The starting design was a 94-residue helical minibinder, modelled with its first two helices lying against SsrA-binding protein from an unclassified Candidatus Omnitrophota bacterium. All structures and binding outcomes here were predicted by computer, and none was measured in an assay.

Target sequence: METKTLATNKRAGLRYEFLDKFEAGIELRGSEVKSLRQSKVDLSDSFVRIDNGEAFIHNLHISPYKQASYENVSPLRIRKILLHKQEIIKLFAKMKQKSLTIIPLSLYFNQTGRVKLNLALAKGRRLYDQREKIKKKEFLARMQKIGVNKRM

Starting binder: GPLTPEERREQENDVELVLQLTEEYVEENPDISEDEALDYLIELILFVLEMYGVSIDVIIEVLEEGIEEIEEEGGSPVFLRAVKRALKKVRKRQ

Here is the predicted structure of the unmutated complex.
């Protein structure tokens, strides 16, 4: 069985600099897998967090399976990421050294028919532009020299 | 509850990984202080405890008991400071 890509995070490279990439599993309900076979998934706002020694993906949108009347599964429910304990430790260690995030790059069926995520440990690019704007605003605020008059 | 022998071995392996990661961090960052290195190590150790289901209340107890033992035995002042910083951080998470 060949791999089949289901979704990609097309704008991830615009927002993030990727430091490391790795594969992980994901815990899914049967109806979610059916929706994925129809490529009804959106990664664009999704991210992974490590909570209490486990990893979870947030804001992963999987549309409800239309033929089911049991729509009790939220499209945006939080889903557990399947990684070995030592992989999670290594990720946490790197994130503690730096201000990093984990974002999904793609979602696919692997060779055995299981759903996998390609994840990236990433650093935000928008910080560069925002820091320059903040520095300019702070400089201009100081130049609006109420302090010059106060020092009289 | 008490750890099984298998769980103890797994935890020991993960602690050894934490020590290796901390050594790598220090090697890659030769200017970091002992305080910074110990903060990193302790935080990673606490993360491993959390992975094994140790509650925040038990972590606080362990840190408090550790502080008392270090103070009674006259242990490393640098290590004592780091454990106290860790305890302060963990209490804020309650």
């Amino acid at each position: 069985m060949e791999t089949k890509t289901l979704a990609t995070n097309k704008r991830a490279g615009l927002r993030y600099e990727f430091l490391d990439k790795f594969e992980a599993g994901i815990e899914l309900r049967g109806s979610e897998v059916k929706s994925l076979r129809q490529s009804k998934v959106d990664l664009s706002d999704s991210f992974v967090r490590i909570d209490n020694g486990e990893a979870f993906i947030h804001n992963l949108h999987i549309s409800p399976y239309k033929q089911a009347s049991y729509e009790n599964v939220s499209p945006l429910r939080i889903r557990k990421i399947l990684l070995h304990k030592q992989e999670i430790i290594k990720l946490f260690a790197k994130m503690k050294q730096k201000s990093l995030t984990i974002i999904p790059l793609s979602l696919y069926f692997n060779q055995t028919g299981r759903v996998k995520l390609n994840l990236a440990l990433a650093k935000g690019r928008r910080l560069y532009d925002q820091r320059e704007k903040i520095k300019k605003k702070e400089f201009l605020a100081r130049m609006q020299k109420i302090g010059v008059n106060k020092r009289m | 509850g008490p750890l099984t022998p298998e769980e103890r071995r797994e935890q020991e392996n993960d602690v050894e990984l934490v020590l290796q990661l901390t050594e790598e961090y220090v090697e890659e960052n030769p200017d970091i202080s002992e305080d910074e290195a110990l903060d990193y190590l302790i935080e990673l150790i606490l993360f491993v405890l959390e992975m094994y289901g140790v509650s925040i209340d038990v972590i606080i107890e362990v840190l408090e008991e550790g502080i008392e033992e270090i103070e009674e035995e006259g242990g490393s002042p640098v290590f004592l400071r780091a454990v106290k910083r860790a305890l302060k951080k963990v209490r804020k998470r309650q």

The site centred on the target helix that carries Lys85 through Gln97. From binder helix 1, Asp14 hydrogen-bonded to target Gln86, while Leu17, Leu21 and Tyr25 lay along target Gln86, Ile89, Lys90 and Gln97. From binder helix 2, Tyr40, Leu44, Phe47, Val48 and Met51 covered a largely nonpolar patch around target Ile89, Phe92 and Ala93, and binder Glu43 formed a salt bridge with target Lys96. Each variant was built on the incumbent, meaning the best design so far, and compared with it.

## Variant 1: Y40F/F47L

Y40F/F47L gave a large predicted gain and became the incumbent. Removing the hydroxyl at binder position 40 cost the hydrogen bonds to target Gln97 and the Ala93 backbone, but the ring still rested on both residues and now reached Lys96. Binder Leu47 kept target Gly53, Ile89 and Phe92, giving up the phenylalanine's contacts with Ile50 and Ile88.

The binder resettled, its Arg93 finding a hydrogen bond to target Asn52 and its Glu43 drawing away from target Lys96. Smaller side chains may have let helix 2 seat more comfortably, though neither edit was tested alone.

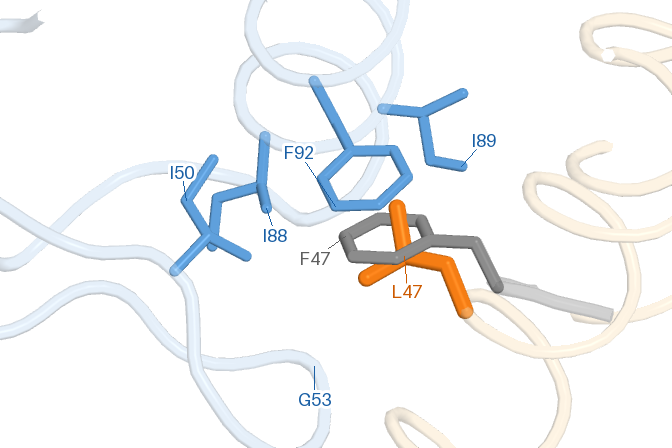
F47L, with the old side chain in gray, the new one in orange, and target Ile50, Gly53, Ile88, Ile89 and Phe92 in blue. Each close-up shows one of several predicted models, with close polar atoms joined by dashes; the text goes by what most predictions agree on, which may be fewer bonds.

## Variant 2: N13Q/L21M/L47V

N13Q/L21M/L47V was predicted to destabilize the complex severely. In the incumbent, Asn13 had grazed target Gln86, Leu21 had leaned on target Lys90, and Leu47 had sat against target Gly53, Ile89 and Phe92. The variant could not be placed reliably, so its contacts were unknown. Valine is shorter than leucine and less suited to a helix, which made L47V a plausible but unproven cause.

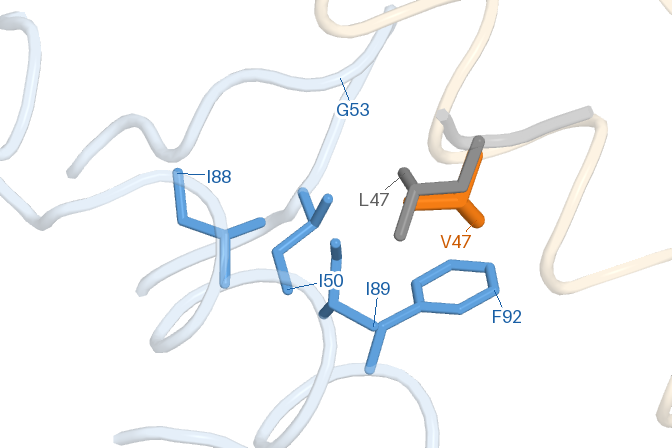
L47V, with the variant laid onto the earlier design's pose, beside target Ile50, Gly53, Ile88, Ile89 and Phe92.

## Variant 3: L17K/E43H/R93H

A large predicted loss followed L17K/E43H/R93H, again without a trustworthy binding arrangement. Binder Leu17 had covered target Gln86, Ile89 and Lys90, so lysine there would presumably put a positive charge beside both a nonpolar side chain and another lysine. The histidines replaced binder Glu43, only lightly engaged with target Phe92 and Lys96, and binder Arg93, the partner of target Asn52. Their share of the loss could not be separated.

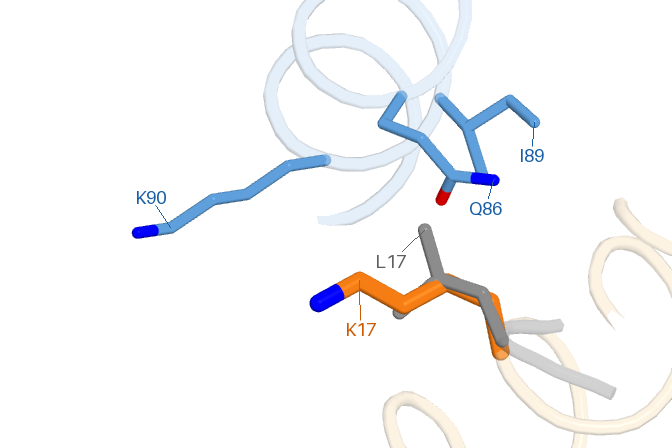
L17K beside target Gln86, Ile89 and Lys90.

## Variant 4: Q11L/E43D

Q11L/E43D was predicted to stabilize the complex, and both edits were carried forward. Where binder Glu43 had only brushed target Phe92 and Lys96, Asp43 lay against Lys96 and Phe139 and formed a salt bridge with the lysine. The hydrogen bond from binder Arg93 to target Asn52 disappeared.

Aspartate holds the same charge closer to the backbone, which may have suited this basic part of the target. Binder position 11 made no lasting contact as either residue, although an indirect contribution remained possible.

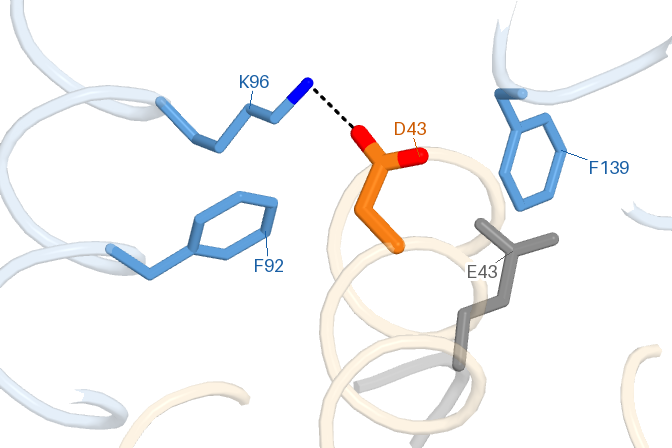
E43D, with the old binder laid onto the new pose, beside target Phe92, Lys96 and Phe139.

## Variant 5: L21A/Y25H/L47M

With L21A/Y25H/L47M, the predicted loss was large. Binder Leu21 had contacted target Ile89 and Lys90, binder Tyr25 had met target Gln97, and binder Leu47 had occupied the central nonpolar patch. No dependable model of the new complex emerged. Alanine removes most of leucine's nonpolar surface, histidine offers a smaller ring than tyrosine, and methionine is more flexible than leucine, so any of the three might have contributed.

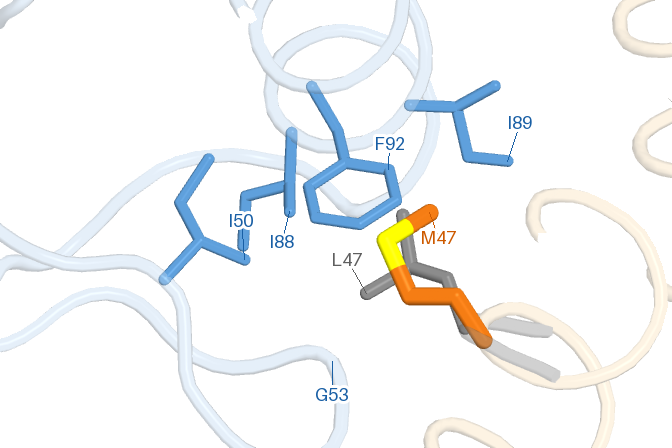
L47M with target Ile50, Gly53, Ile88, Ile89 and Phe92.

## Variant 6: Y52W/K89E/R91K

Y52W/K89E/R91K brought a predicted gain and took over as the incumbent. Binder Trp52 rested on target Lys85 as the tyrosine had, perhaps offering a broader aromatic face to the lysine. Binder Glu89 reached target Met143, whereas the lysine it replaced had no regular partner. Binder position 91 stayed out of contact, and binder Asn13 gained a backbone hydrogen bond to target Gln86.

The charge reversal in K89E may also have suited a site rich in lysine and arginine, but the gain could only be assigned to the three edits together.

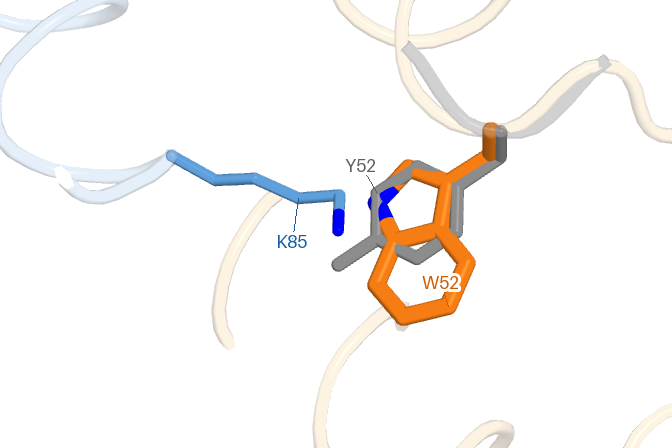
Y52W beside target Lys85.

## Variant 7: N13L/E50Q

N13L/E50Q left predicted binding essentially unchanged, and the incumbent stayed. Binder Leu13 preserved the backbone hydrogen bond to target Gln86. In a somewhat altered pose, binder Gln50 remained against target Asn52 but lacked the glutamate's salt bridge to target Arg142. That ion pair therefore seemed dispensable, unless the other edit compensated for it.

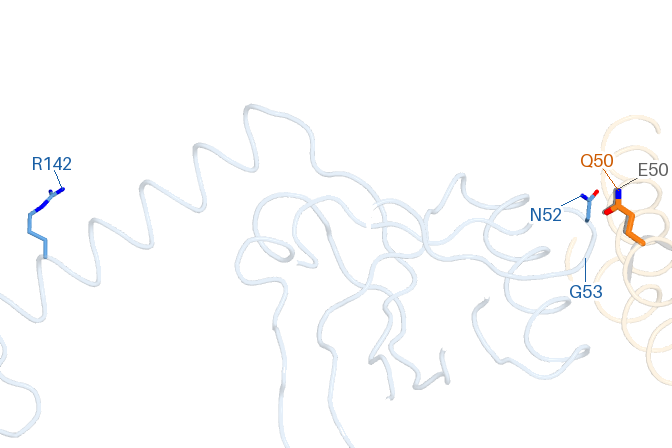
E50Q with target Asn52, Gly53 and Arg142.

## Variant 8: N29E/V54T

The prediction for N29E/V54T was neutral, so neither edit was kept. Both positions lay in binder loops and had no persistent target contact before or after. The binder moved, bringing its Leu21 onto target Ala93 and adding hydrogen bonds from its Glu28 to target Gln97 and from its Glu50 to the backbone of target Gly53. These extra contacts did not translate into a predicted gain.

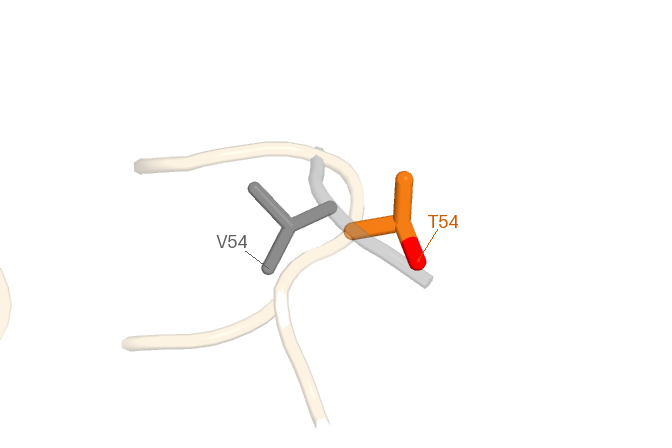
V54T, with no target residue near enough to be drawn.

## Variant 9: D14Y/L47F

D14Y/L47F was predicted to destabilize the complex greatly. Binder Tyr14 lay on target Lys85, abandoning the aspartate's hydrogen bond to Gln86 and its contact with Ile89. Binder Phe47 reached target Ile50, Gly53 and Ile88 as well as the leucine's partners, Ile89 and Phe92.

The pose changed, however, and binder Asn13, Glu50 and Met51 lost contacts with target Gln86, Asn52 and Lys85, respectively. Together with variant 1, this suggested that the bigger ring touched more without fitting better, although D14Y could also have explained the loss.

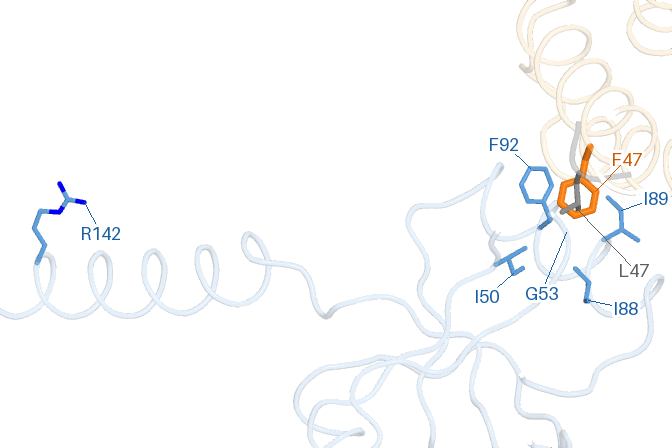
L47F among target Ile50, Gly53, Ile88, Ile89, Phe92 and Arg142.

## Variant 10: L47Q/R93Q

L47Q/R93Q produced a steep predicted loss. Binder Gln47 stayed against target Phe92 and hydrogen-bonded to the backbone of target Gly53, but no longer covered Ile89. Binder Gln93 lost the contact that arginine had made with target Ile146. Burying an amide means stripping away its water, and the new hydrogen bond probably did not repay that cost or the nonpolar contact lost at both positions.

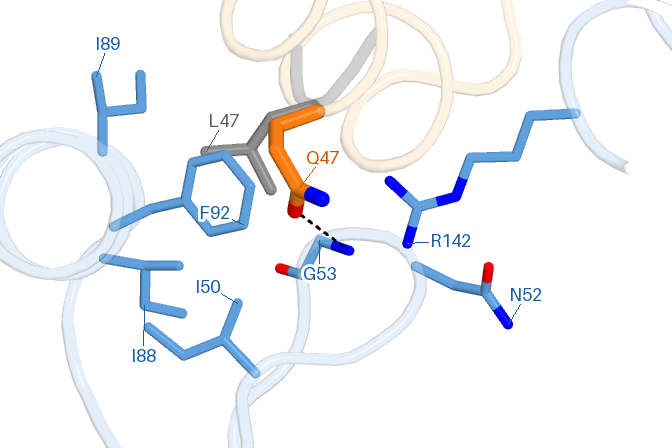
L47Q with nearby target residues, including Gly53, Ile89 and Phe92.

## Variant 11: L21W/L46Y/S55E

For L21W/L46Y/S55E, the outcome was a large predicted loss. Binder Leu46 had nestled against target Arg142, Met143 and Ile146, on a second target helix, and Tyr46 held none of them. Binder Trp21 kept the leucine's partners, target Ile89 and Lys90, while binder loop position 55 remained uninvolved.

As the binder repositioned, its Asn13 lost the hydrogen bond to target Gln86 and its Leu17 left target Lys90. The vacated patch at position 46 was the most visible explanation, though tryptophan's bulk may also have displaced helix 1.

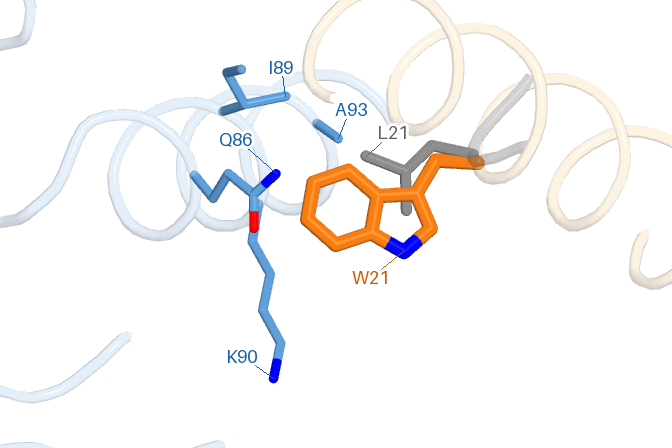
L21W beside target Gln86, Ile89, Lys90 and Ala93.

## Variant 12: L17H/L47N/S55Q

Strong destabilization was predicted for L17H/L47N/S55Q. Binder His17 only skimmed target Gln86, Ile89 and Lys90, which leucine had covered, and binder Asn47 kept target Phe92 but lost Ile89. Binder position 55 again had no partner. The pose also moved, costing binder Asn13 its bond to target Gln86 and binder Leu21 its contact with target Lys90. Polar replacements on both helices appeared to loosen the grip around target Ile89.

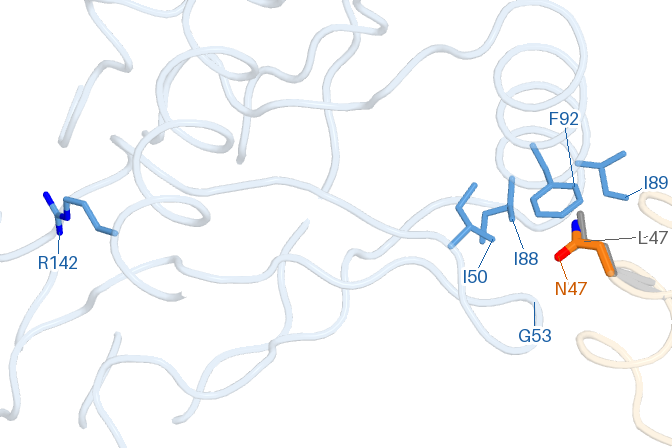
L47N among target Ile50, Gly53, Ile88, Ile89, Phe92 and Arg142.

## Variant 13: L21V/E50D

L21V/E50D made no appreciable predicted difference and was not adopted. Binder Val21 touched target Ala93 in place of Ile89 and Lys90, so a smaller nonpolar residue seemed acceptable there. Binder Asp50 stayed on target Asn52 without the salt bridge to Arg142, supporting the inference from variant 7 that this bridge contributed little.

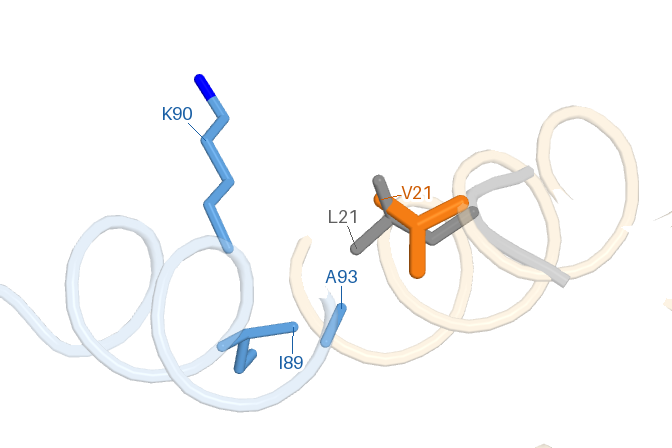
L21V with target Ile89, Lys90 and Ala93.

## Variant 14: N13K/L17Y

N13K/L17Y came out about level with the incumbent in predicted binding and was set aside. Binder Tyr17 covered target Gln86, Ile89 and Lys90, as leucine had. Binder Lys13 retained only a glancing contact with target Gln86 instead of the backbone hydrogen bond, and binder Leu21 came off target Lys90. Tyrosine's ring apparently supplied the coverage that the smaller, more polar histidine had not.

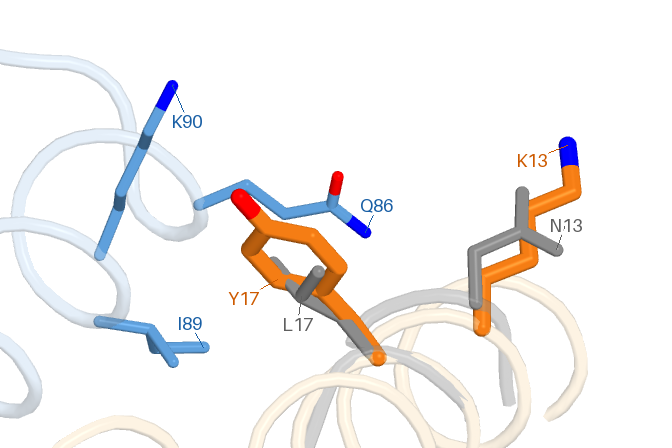
L17Y and N13K beside target Gln86, Ile89 and Lys90.

## Variant 15: E28R/L44M

E28R/L44M led to a large predicted loss. Binder Met44 kept target Phe92 and Ala93 and added Ile89, while binder Arg28 lost the glutamate's faint contact with target Gln97. Those changes did not explain so large an effect. The binder did move, so the longer methionine may have disturbed its seating, or the added positive charge may have been unfavorable near a basic surface.

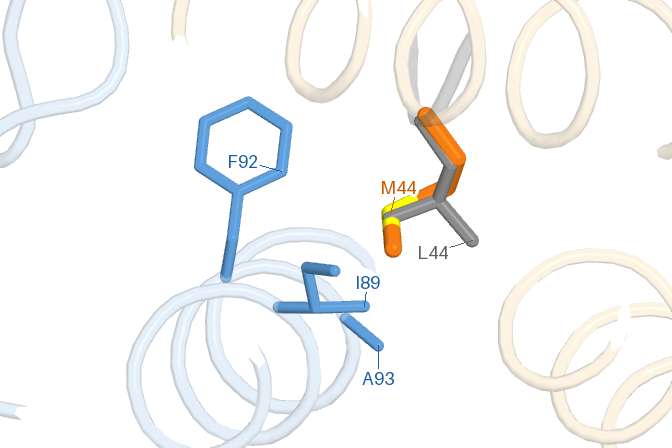
L44M with target Ile89, Phe92 and Ala93.

## The resulting design and what the target wanted

The best design overall was variant 6, carrying Q11L/Y40F/E43D/F47L/Y52W/K89E/R91K. It showed a large predicted gain over the start, and its interface was modelled with confidence.

Final binder: GPLTPEERRELENDVELVLQLTEEYVEENPDISEDEALDFLIDLILLVLEMWGVSIDVIIEVLEEGIEEIEEEGGSPVFLRAVKRALKEVKKRQ

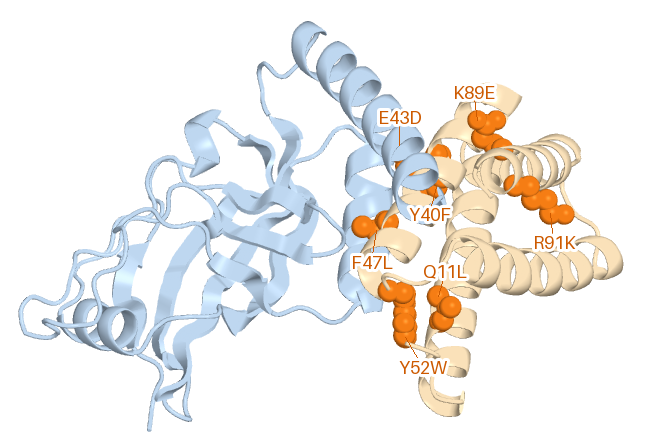
The whole final complex, with the target in pale blue, the binder in pale orange, and side chains that differ from the start as orange spheres.

The predictions favored a nonpolar face on binder helix 2, with Phe40, Leu44, Leu47, Val48 and Met51 spread over the region around target Ile89, Phe92 and Ala93. Beside these, binder Ile42 and Leu46 engaged the target helix bearing Phe139, Met143 and Ile146. Leucine at binder position 47 was the most consistent preference: every variant that replaced it, whether with Val, Met, Phe, Gln or Asn, suffered a large predicted loss, although each also carried other edits.

On binder helix 1, the predictions accepted leucine or tyrosine at position 17 and leucine or valine at 21. Around this core, the favored design placed Asp14 against target Gln86, Trp52 against target Lys85, and a short acid, Asp43, in a salt bridge that ended up with target Arg142. Binder positions 13 and 50 and loop positions 29 and 54 tolerated the changes tried.

The predictions argued against polar residues at binder position 47 and lysine or histidine at 17. On thinner evidence, they also disfavored tyrosine at 14 or 46, tryptophan at 21, and the E28R/L44M pair. Above all, they favored keeping target Ile89 and Phe92 covered by nonpolar side chains that fit, since added bulk or extra hydrogen bonds did not reliably help.